# Side-chain changes in a minibinder against the Fas death domain

The target is the death domain of tumor necrosis factor receptor superfamily member 6 (Fas) from Macaca mulatta.

Target sequence: SKYITTIAGAMTLSQVKDFVRKNGVSEAKIDEIKNDNVQDTAEQKVQLLRNWYQLHGKKDACDTLIKGLKTADLCTLAEKIHAVI

Starting binder sequence: MSEEEEEEEKEKKVKKILRKHSKRIEDALEKLAKGEEDPDEFYELVHELARELAKAMGKSKIDAAGFIVGMEFGAEDIIEEIRKKREEKKKKKQ

Co-folded model of the target and the binder:
């Protein structure tokens, strides 16, 4: 993922942990990533987000985007995105 | 002006802002499909819309961060899907 480092850089480690916990990443996996990347906060954030993305997949991320757009009545954009993917 | 009328006026201003951002992304999406847009520019436009959406929805700081991240990964997926489709078209023409 080209943008994963940029996404992680805009968040604190605490924010990343909260995000992945809310979205199905287990405490065991969080501890594993911490232990595998001791004292490397930047890499911990990247690996946490990567694990989240692996769990949810490409379709879930696109569906989240489209749902958000439709909720805000931005249906023309949602339709155009849907046609691409 | 009543409390209800003030809220309706605020909602109209917010919707106008969101539609402006949305139109910019629509235009960028068309250019991206033609190879005429920098994917980083498209990504940044989606990021900005995600911030405005989270604000408009009244999300907490933590919920806004998660919402924005989800939309940012969505933008990356769109960029990659468009890239794949362009590569498929090139191969069929060769």
């Amino acid at each position: 993922s080209k943008y994963i480092t940029t996404i992680a850089g805009a968040m604190t480690l605490s924010q990343v942990k909260d995000f992945v916990r809310k979205n199905g990443v287990s405490e065991a996996k969080i501890d594993e990533i911490k232990n595998d990347n001791v004292q490397d906060t930047a890499e911990q954030k990247v690996q946490l987000l990567r694990n989240w993305y692996q769990l949810h997949g490409k379709k879930d991320a696109c569906d989240t985007l489209i749902k958000g757009l439709k909720t805000a009545d931005l249906c023309t954009l949602a339709e155009k995105i849907h046609a691409v993917i | 002006m009543s409390e209800e009328e003030e809220e309706e006026e605020k909602e109209k201003k917010v919707k106008k802002i969101l539609r402006k951002h949305s139109k910019r992304i629509e235009d960028a999406l068309e250019k991206l499909a033609k190879g005429e847009e920098d994917p980083d520019e498209f990504y940044e436009l989606v990021h900005e819309l995600a911030r405005e959406l989270a604000k408009a929805m009244g999300k907490s700081k933590i919920d806004a961060a998660g919402f924005i991240v989800g939309m940012e990964f969505g933008a990356e997926d769109i960029i990659e899907e468009i890239r794949k489709k362009r590569e498929e078209k090139k191969k069929k023409k060769q």

All structures and outcomes described here are model predictions, and none has been checked by experiment.

## Contacts of binder helices 1 and 3

Step 1 mutates binder Leu18 to Phe, Met57 to Lys and Val69 to Ala, and predicted binding is enhanced. The pose shifts. In helix 1, Leu18 lay against target Leu74, whereas Phe18 covers target Leu65, Gly68 and Leu69, a nonpolar patch that plausibly suits a flat ring. In helix 3, Ala69 gives up the valine's packing on target Met11, Phe19 and Leu49, while Lys57 in helix 2 only grazes the target. Binder Lys15 and Arg19 newly reach target Ala72. The mutations share the credit, and all are carried forward.

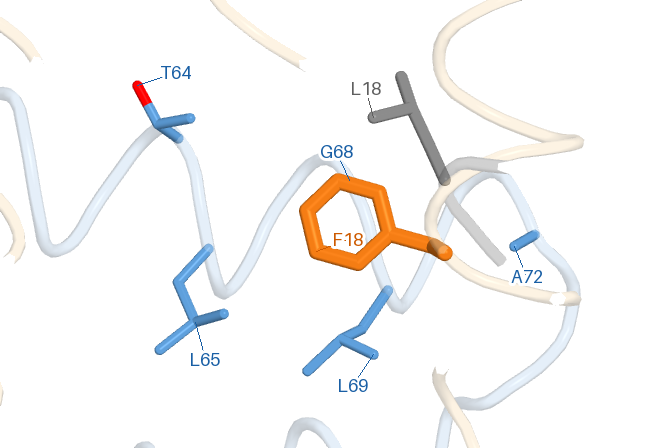
Leu18 to Phe, with the old binder laid onto the new pose, the old side chain gray, the new one orange, and target Thr64, Leu65, Gly68, Leu69 and Ala72 blue. Throughout, dashed lines are the polar contacts of just the one model drawn; the discussion ignores those that don't recur across predictions.

Step 2 changes Gly66 and Glu81, both in helix 3, to Trp. The predicted grip is far looser than that of the best design so far, and no reliable pose emerges. Gly66 sat just within reach of target Phe19 and Trp52, where an indole may not fit, although the loss could also come from replacing Glu81 against target Val84.

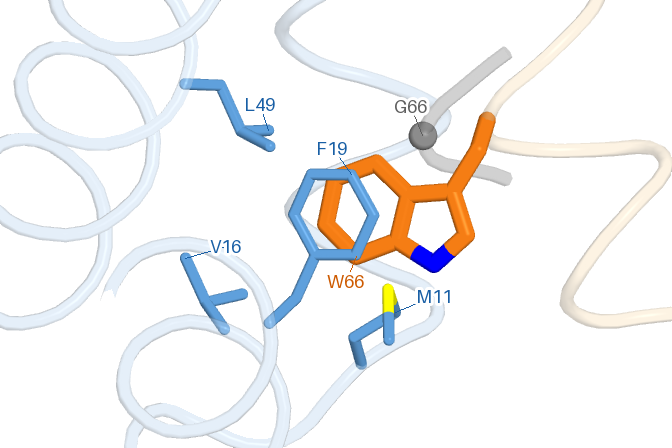
Gly66 to Trp, with target Met11, Val16, Phe19 and Leu49.

In step 3, with Lys15 to Leu and Ile82 to Trp, binding is expected to deteriorate sharply. Leu15 keeps target Thr71 but loses Ala72, and Trp82 fails to replace the isoleucine's packing on target Val84. Binder Arg19 and Glu26 also lose their salt bridges, so the disruption spreads along helix 1.

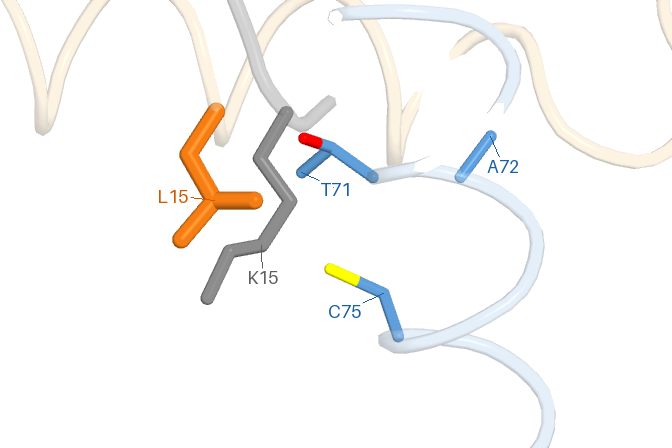
Lys15 to Leu, with target Thr71, Ala72 and Cys75.

Step 4, Arg19 to His with Asp63 to Gln, is predicted to reduce affinity. His19 retains the hydrogen bond to the backbone of target Ala72 and packs on Ala72 and Leu74, but lacks the salt bridge to Asp73. Neutral Gln63 likewise forfeits the bridge to target Lys22. The lost charge pairs are a likely cause.

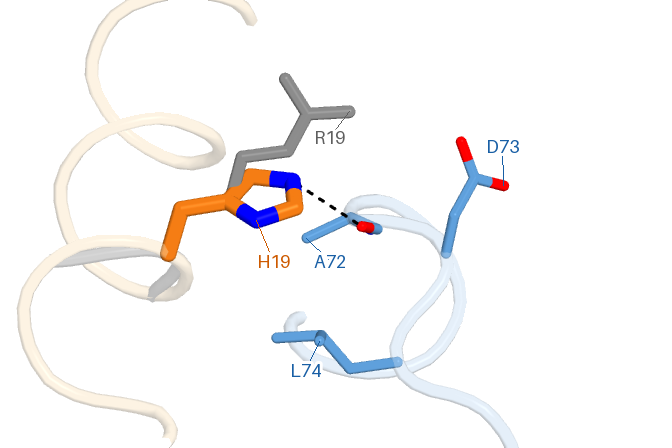
Arg19 to His, with target Ala72, Asp73 and Leu74.

Step 5 combines Phe18 to Tyr, Ile62 to Val and Lys85 to Asp, and the modelled strength of binding shrinks. The more polar Tyr18 loses target Leu65, and the shorter Val62 keeps target Gln15 but loses Phe19. Asp85 cannot donate the hydrogen bond that lysine made to the backbone of target Ala83.

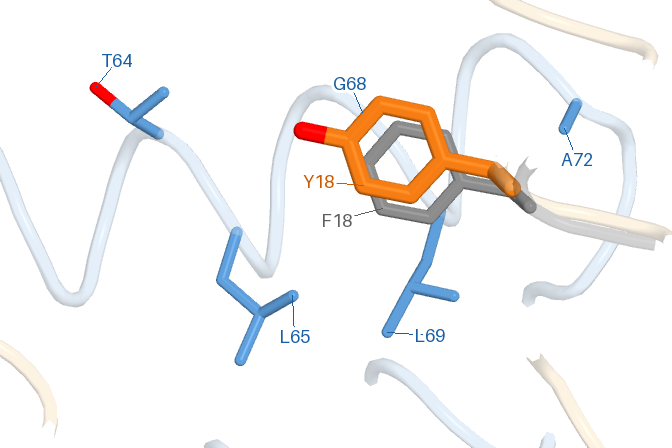
Phe18 to Tyr, with target Thr64, Leu65, Gly68, Leu69 and Ala72.

## The flanks and center of the interface

The step 6 variant, Asp40 to Phe with Glu81 to Arg, is predicted to bind far worse. Binder position 40, in helix 2, makes no lasting contact with either side chain. Arg81 adds packing and a hydrogen bond at target Ile85, but brings a positive charge close to target Lys58, and repulsion may outweigh those gains.

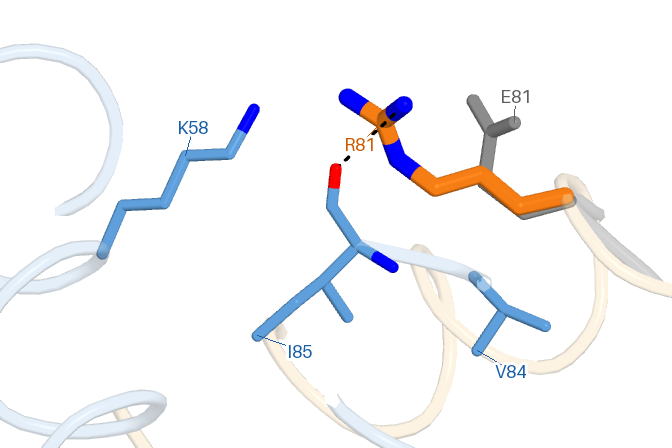
Glu81 to Arg, with target Lys58, Val84 and Ile85.

With Leu53 to Tyr, Lys57 to Arg and Glu81 to Asp applied in step 7, computed binding is reduced. In helix 2, Tyr53 rests on target Thr64, which leucine only brushed, and Arg57 drifts away from it. Asp81 still meets target Val84. These modest differences do not explain the decline.

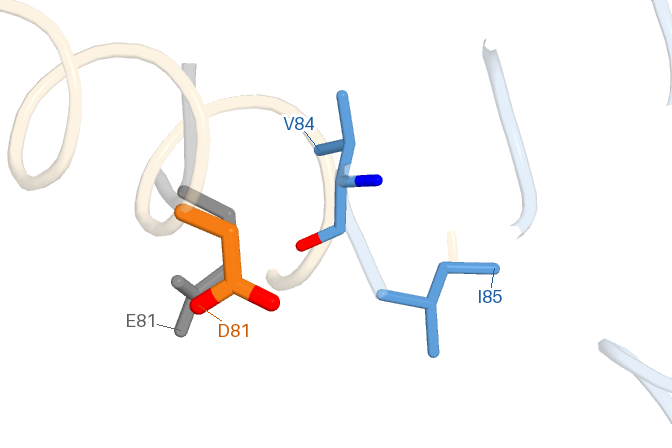
Glu81 to Asp, with target Val84 and Ile85.

Step 8 changes Lys15 and Gly70 to Ala, and the expected grip is looser than before. Ala15 still touches target Thr71 and Ala72, and Ala70 in helix 3 now presses on target Trp52. Binder Arg19, however, loses its hydrogen bond and salt bridge, as in step 3. Lys15 may help to position this part of helix 1, though it is never changed alone.

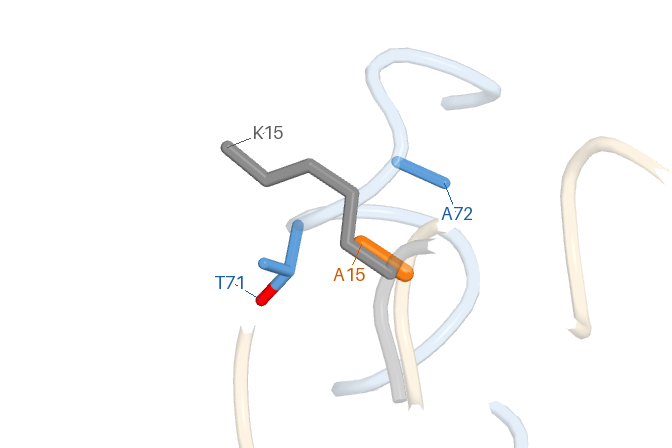
Lys15 to Ala, with target Thr71 and Ala72.

For step 9, Phe18 to Met with Phe73 to His, predicted binding deteriorates greatly, and the model cannot place the binder with confidence. Phe18 covered the patch around target Gly68, while Phe73 in helix 3 lay against target Ile4, Leu49, Arg50 and Tyr53. Flexible methionine and polar histidine may be poor substitutes for these rigid, hydrophobic rings.

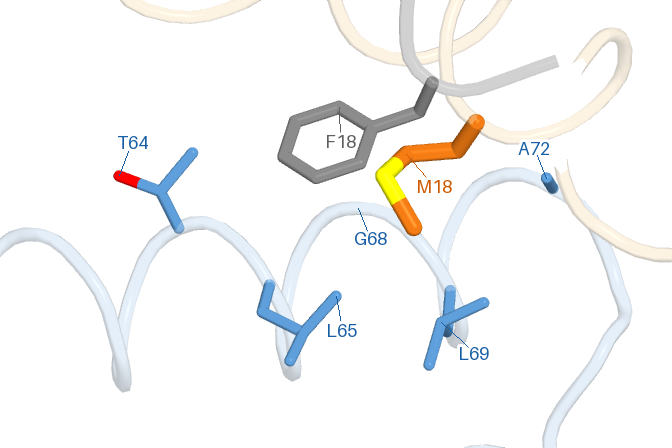
Phe18 to Met, with target Thr64, Leu65, Gly68, Leu69 and Ala72.

Step 10, Leu29 to Phe with Glu76 to Lys, is computed to lower affinity. Phe29 in helix 1 extends its packing from target Ile81 to Leu77 and Lys80, but binder Glu26 loses its salt bridge to that lysine. In helix 3, Lys76 turns a salt bridge with target Arg50 into a meeting of like charges, which is probably costly.

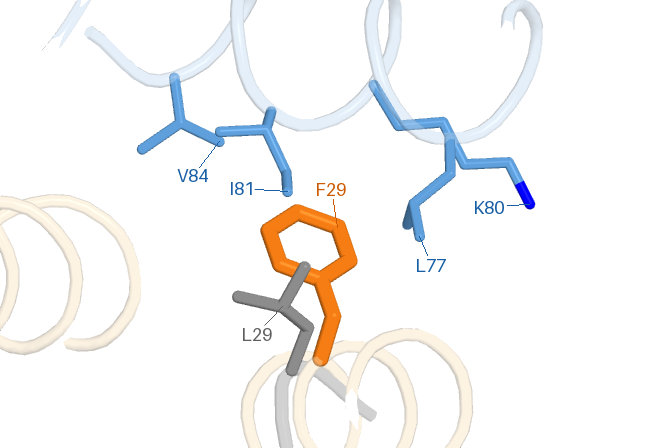
Leu29 to Phe, with target Leu77, Lys80, Ile81 and Val84.

In step 11, with Ser22 to Leu and Glu76 to Asp, the predicted strength of binding shrinks. Leu22 in helix 1 adds target Ala72 to the serine's contact with Leu74. Asp76 keeps its charge but bonds to the backbone of target Ser1 instead of pairing with Arg50, suggesting that this bridge needs the reach of glutamate.

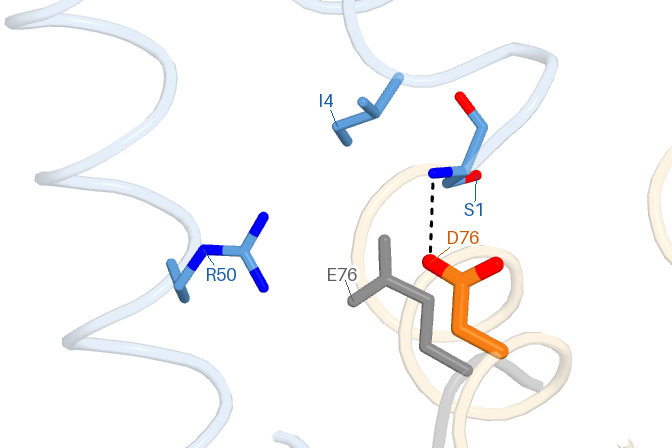
Glu76 to Asp, with target Ser1, Ile4 and Arg50.

## Around target Tyr3 and Tyr53

The step 12 variant, Ser22 to Gly with His47 to Phe, is predicted to bind better. In helix 2, His47 touched only target Tyr3, whereas Phe47 also reaches Ile7, a hydrophobic neighbor likely to favor the less polar ring. Gly22 merely skims target Leu74 and Leu77, and its own contribution is unknown. Both mutations join the best design so far.

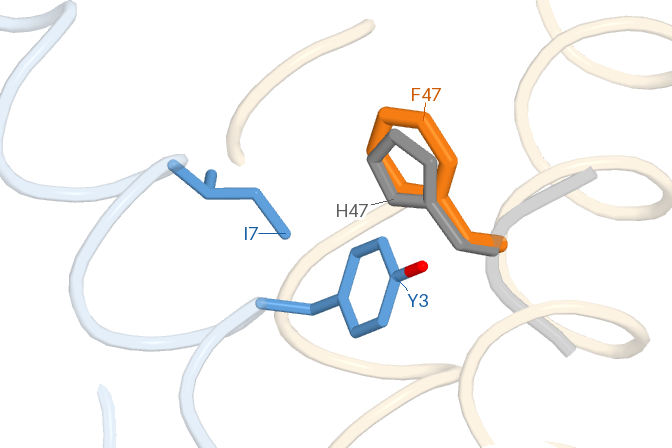
His47 to Phe, with target Tyr3 and Ile7.

With Ile68 to Met and Gly74 to Leu applied to helix 3 in step 13, modelled binding is enhanced. Met68 lies on target Ile7, as isoleucine did. Gly74 hardly reached target Tyr53, but Leu74 makes a backbone hydrogen bond to it and nestles among target Tyr53, Ala61, Cys62, Leu65 and Ile85. Filling this largely hydrophobic pocket is a plausible explanation, although the mutations are not separated. Both are carried forward.

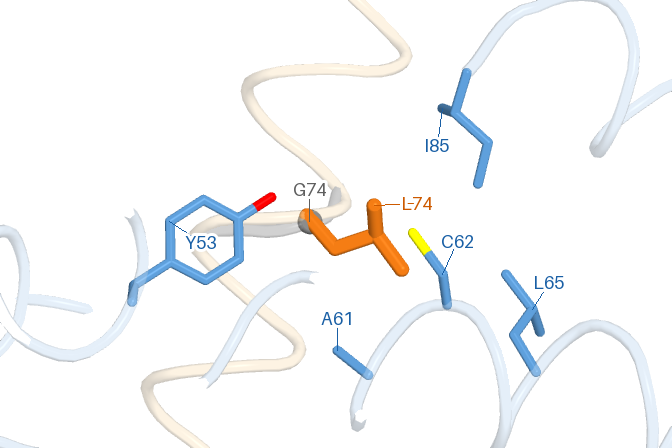
Gly74 to Leu, with target Tyr53, Ala61, Cys62, Leu65 and Ile85.

Step 14 changes Glu72 to Lys and Leu74 to Trp, and the modelled grip is far looser than before. Trp74 stays at the pocket, trading target Cys62 for Ile81, while Lys72 keeps target Tyr3 and trades Ile4 for Ile7. Binder Phe47 comes away from target Tyr3, and Met68 from Ile7. The bulky indole may displace helix 3, though the charge reversal could also matter.

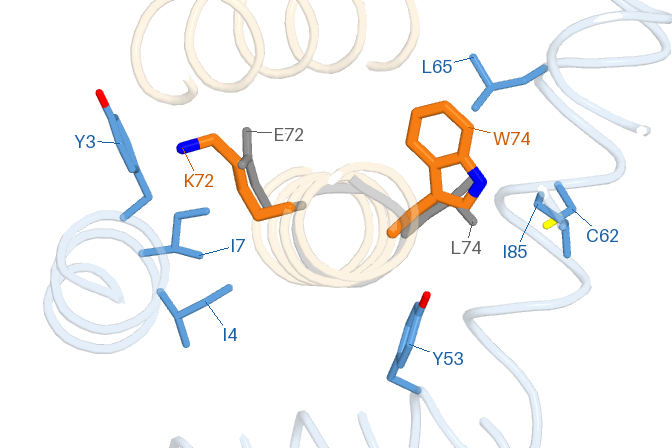
Leu74 to Trp and Glu72 to Lys, with target Tyr3, Ile4, Ile7, Tyr53, Cys62, Leu65 and Ile85.

For step 15, Gly22 to Pro, Glu44 to Asp and Leu74 to Pro, binding is expected to deteriorate severely, with no dependable pose. Proline lacks the amide hydrogen that helical bonding requires, so it may distort helices 1 and 3, besides removing the leucine from its pocket. Glu44 in helix 2 had rested on target Tyr3.

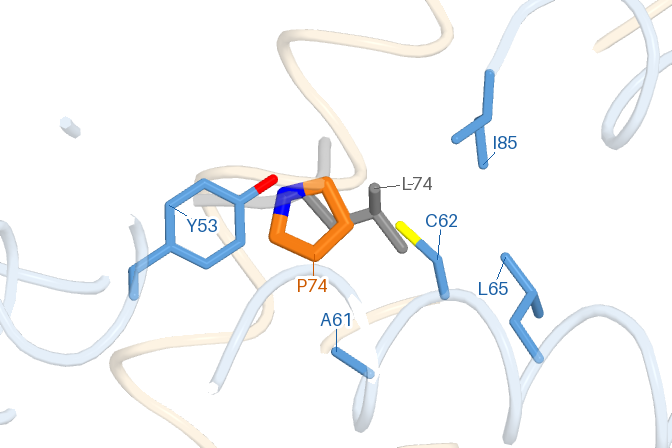
Leu74 to Pro, with target Tyr53, Ala61, Cys62, Leu65 and Ile85.

## Along helix 3 and its neighbors

Step 16, Glu37 to Gly with Glu81 to Ala, is predicted to be about neutral for affinity. Binder position 37 lies in a loop without steady target contact. Ala81 still meets target Val84, although binder Ile82 and Lys85 lose their contacts nearby. A negative charge at position 81 thus appears dispensable. Neither mutation is kept.

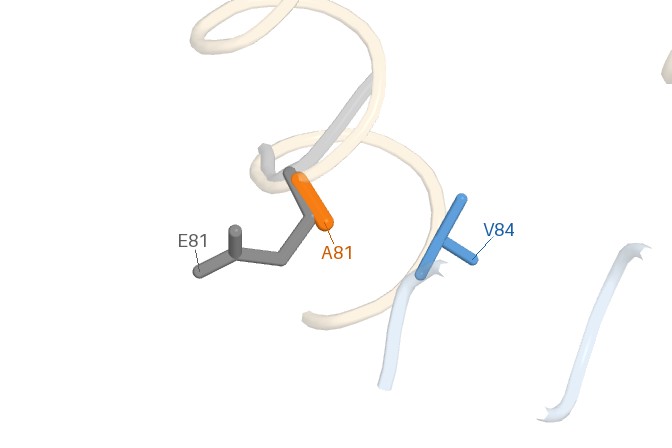
Glu81 to Ala, with target Val84.

In step 17, with Phe67 to Trp and Glu72 to Arg, the computed strength of binding shrinks. Trp67 touches only target Thr64, as phenylalanine did. Arg72 keeps target Tyr3 and Ile4 and adds a hydrogen bond to Ser1, but binder Met68 loses target Ile7, and Leu74 loses Leu65. Longer or bulkier side chains here may unsettle the seating of helix 3.

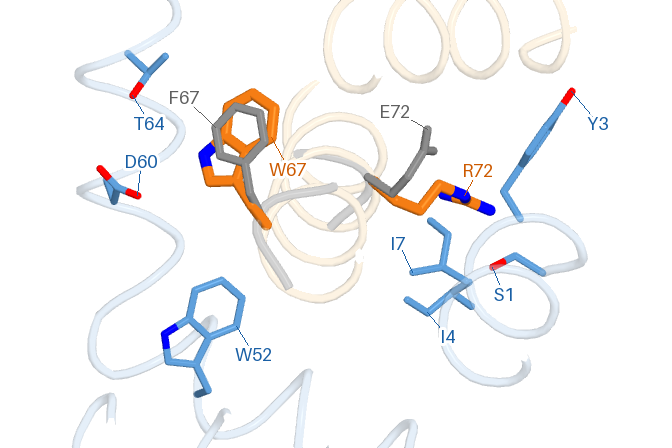
Glu72 to Arg and Phe67 to Trp, with target Ser1, Tyr3, Ile4, Ile7, Trp52, Asp60 and Thr64.

The step 18 variant, Tyr43 to Thr, Phe47 to His and Ile78 to His, is expected to bind far worse. In helix 2, Thr43 loses target Tyr3 and His47 loses Ile7. In helix 3, His78 moves from target Ile85 to Val84, and binder Leu74 slips from target Leu65 and Ile85. Smaller or more polar side chains seem to erode hydrophobic packing in both regions.

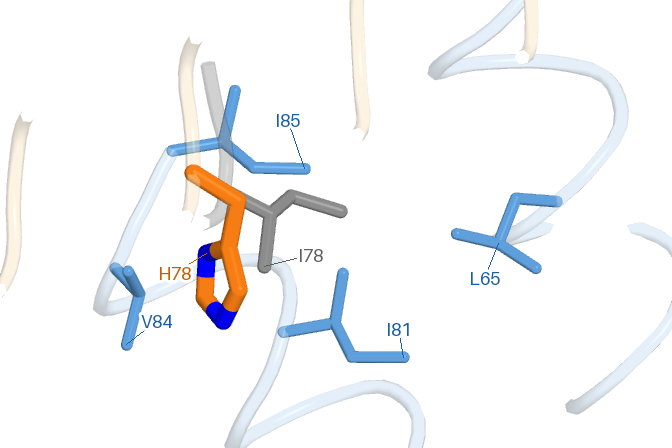
Ile78 to His, with target Leu65, Ile81, Val84 and Ile85.

With Asp40 to Glu and Ala65 to Asn applied in step 19, predicted binding is maintained at about the same level. Glu40 stays on the fringe, brushing target Lys2 as well as Tyr3. Asn65 in helix 3 adds target Ile7 to the alanine's contact with Met11, without evident benefit. Neither mutation is kept.

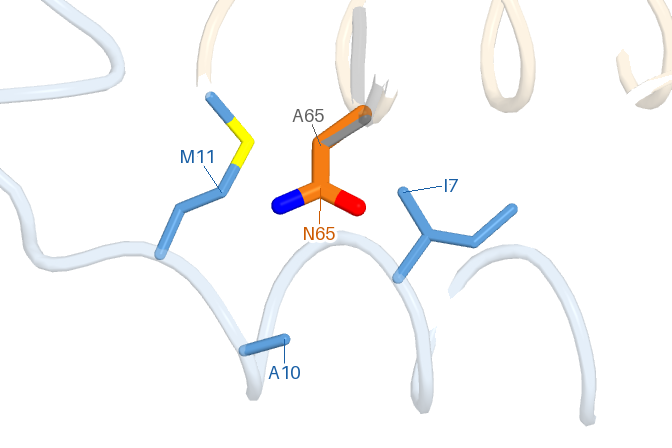
Ala65 to Asn, with target Ile7, Ala10 and Met11.

## The interface as a whole

The best design overall comes from step 13 and carries Phe18, Gly22, Phe47, Lys57, Met68, Ala69 and Leu74. It is predicted to bind far better than the starting design, with a confidently modelled interface.

Final binder sequence: MSEEEEEEEKEKKVKKIFRKHGKRIEDALEKLAKGEEDPDEFYELVFELARELAKAKGKSKIDAAGFMAGMEFLAEDIIEEIRKKREEKKKKKQ

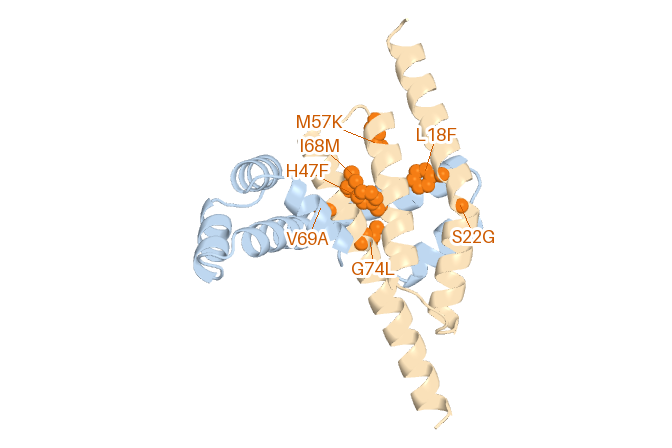
The final complex, with the target pale blue, the binder pale orange and side chains that differ from the start as orange spheres.

The predictions favor a binder that covers the target's nonpolar patches with closely fitted side chains, although every inference about a single position rests on combined mutations. Helix 3 carries most of the interface, with a medium-sized aliphatic residue, Leu74, in the pocket between target Tyr53 and Leu65, an aromatic Phe73 against target Ile4 and Leu49, and Ile78 and Ile82 on target Ile85 and Val84. On either side, the favored design places Phe18 over target Leu65, Gly68 and Leu69, and Tyr43 and Phe47 on the patch formed by target Tyr3 and Ile7.

Around this core, the predictions favor acidic side chains facing the target's basic ones: binder Glu76 with Arg50, Asp63 with Lys22, Glu26 with Lys80 and Asp77 with Lys58. They also favor keeping Lys15 and Arg19 beside target Ala72. They weigh against positive charge at binder positions 72, 76 and 81, polar replacements for the hydrophobic anchors, proline within the helices, and tryptophan at the helix 3 positions tried. Added contacts alone are no assurance of stronger predicted binding, particularly when neighboring packing or salt bridges are lost.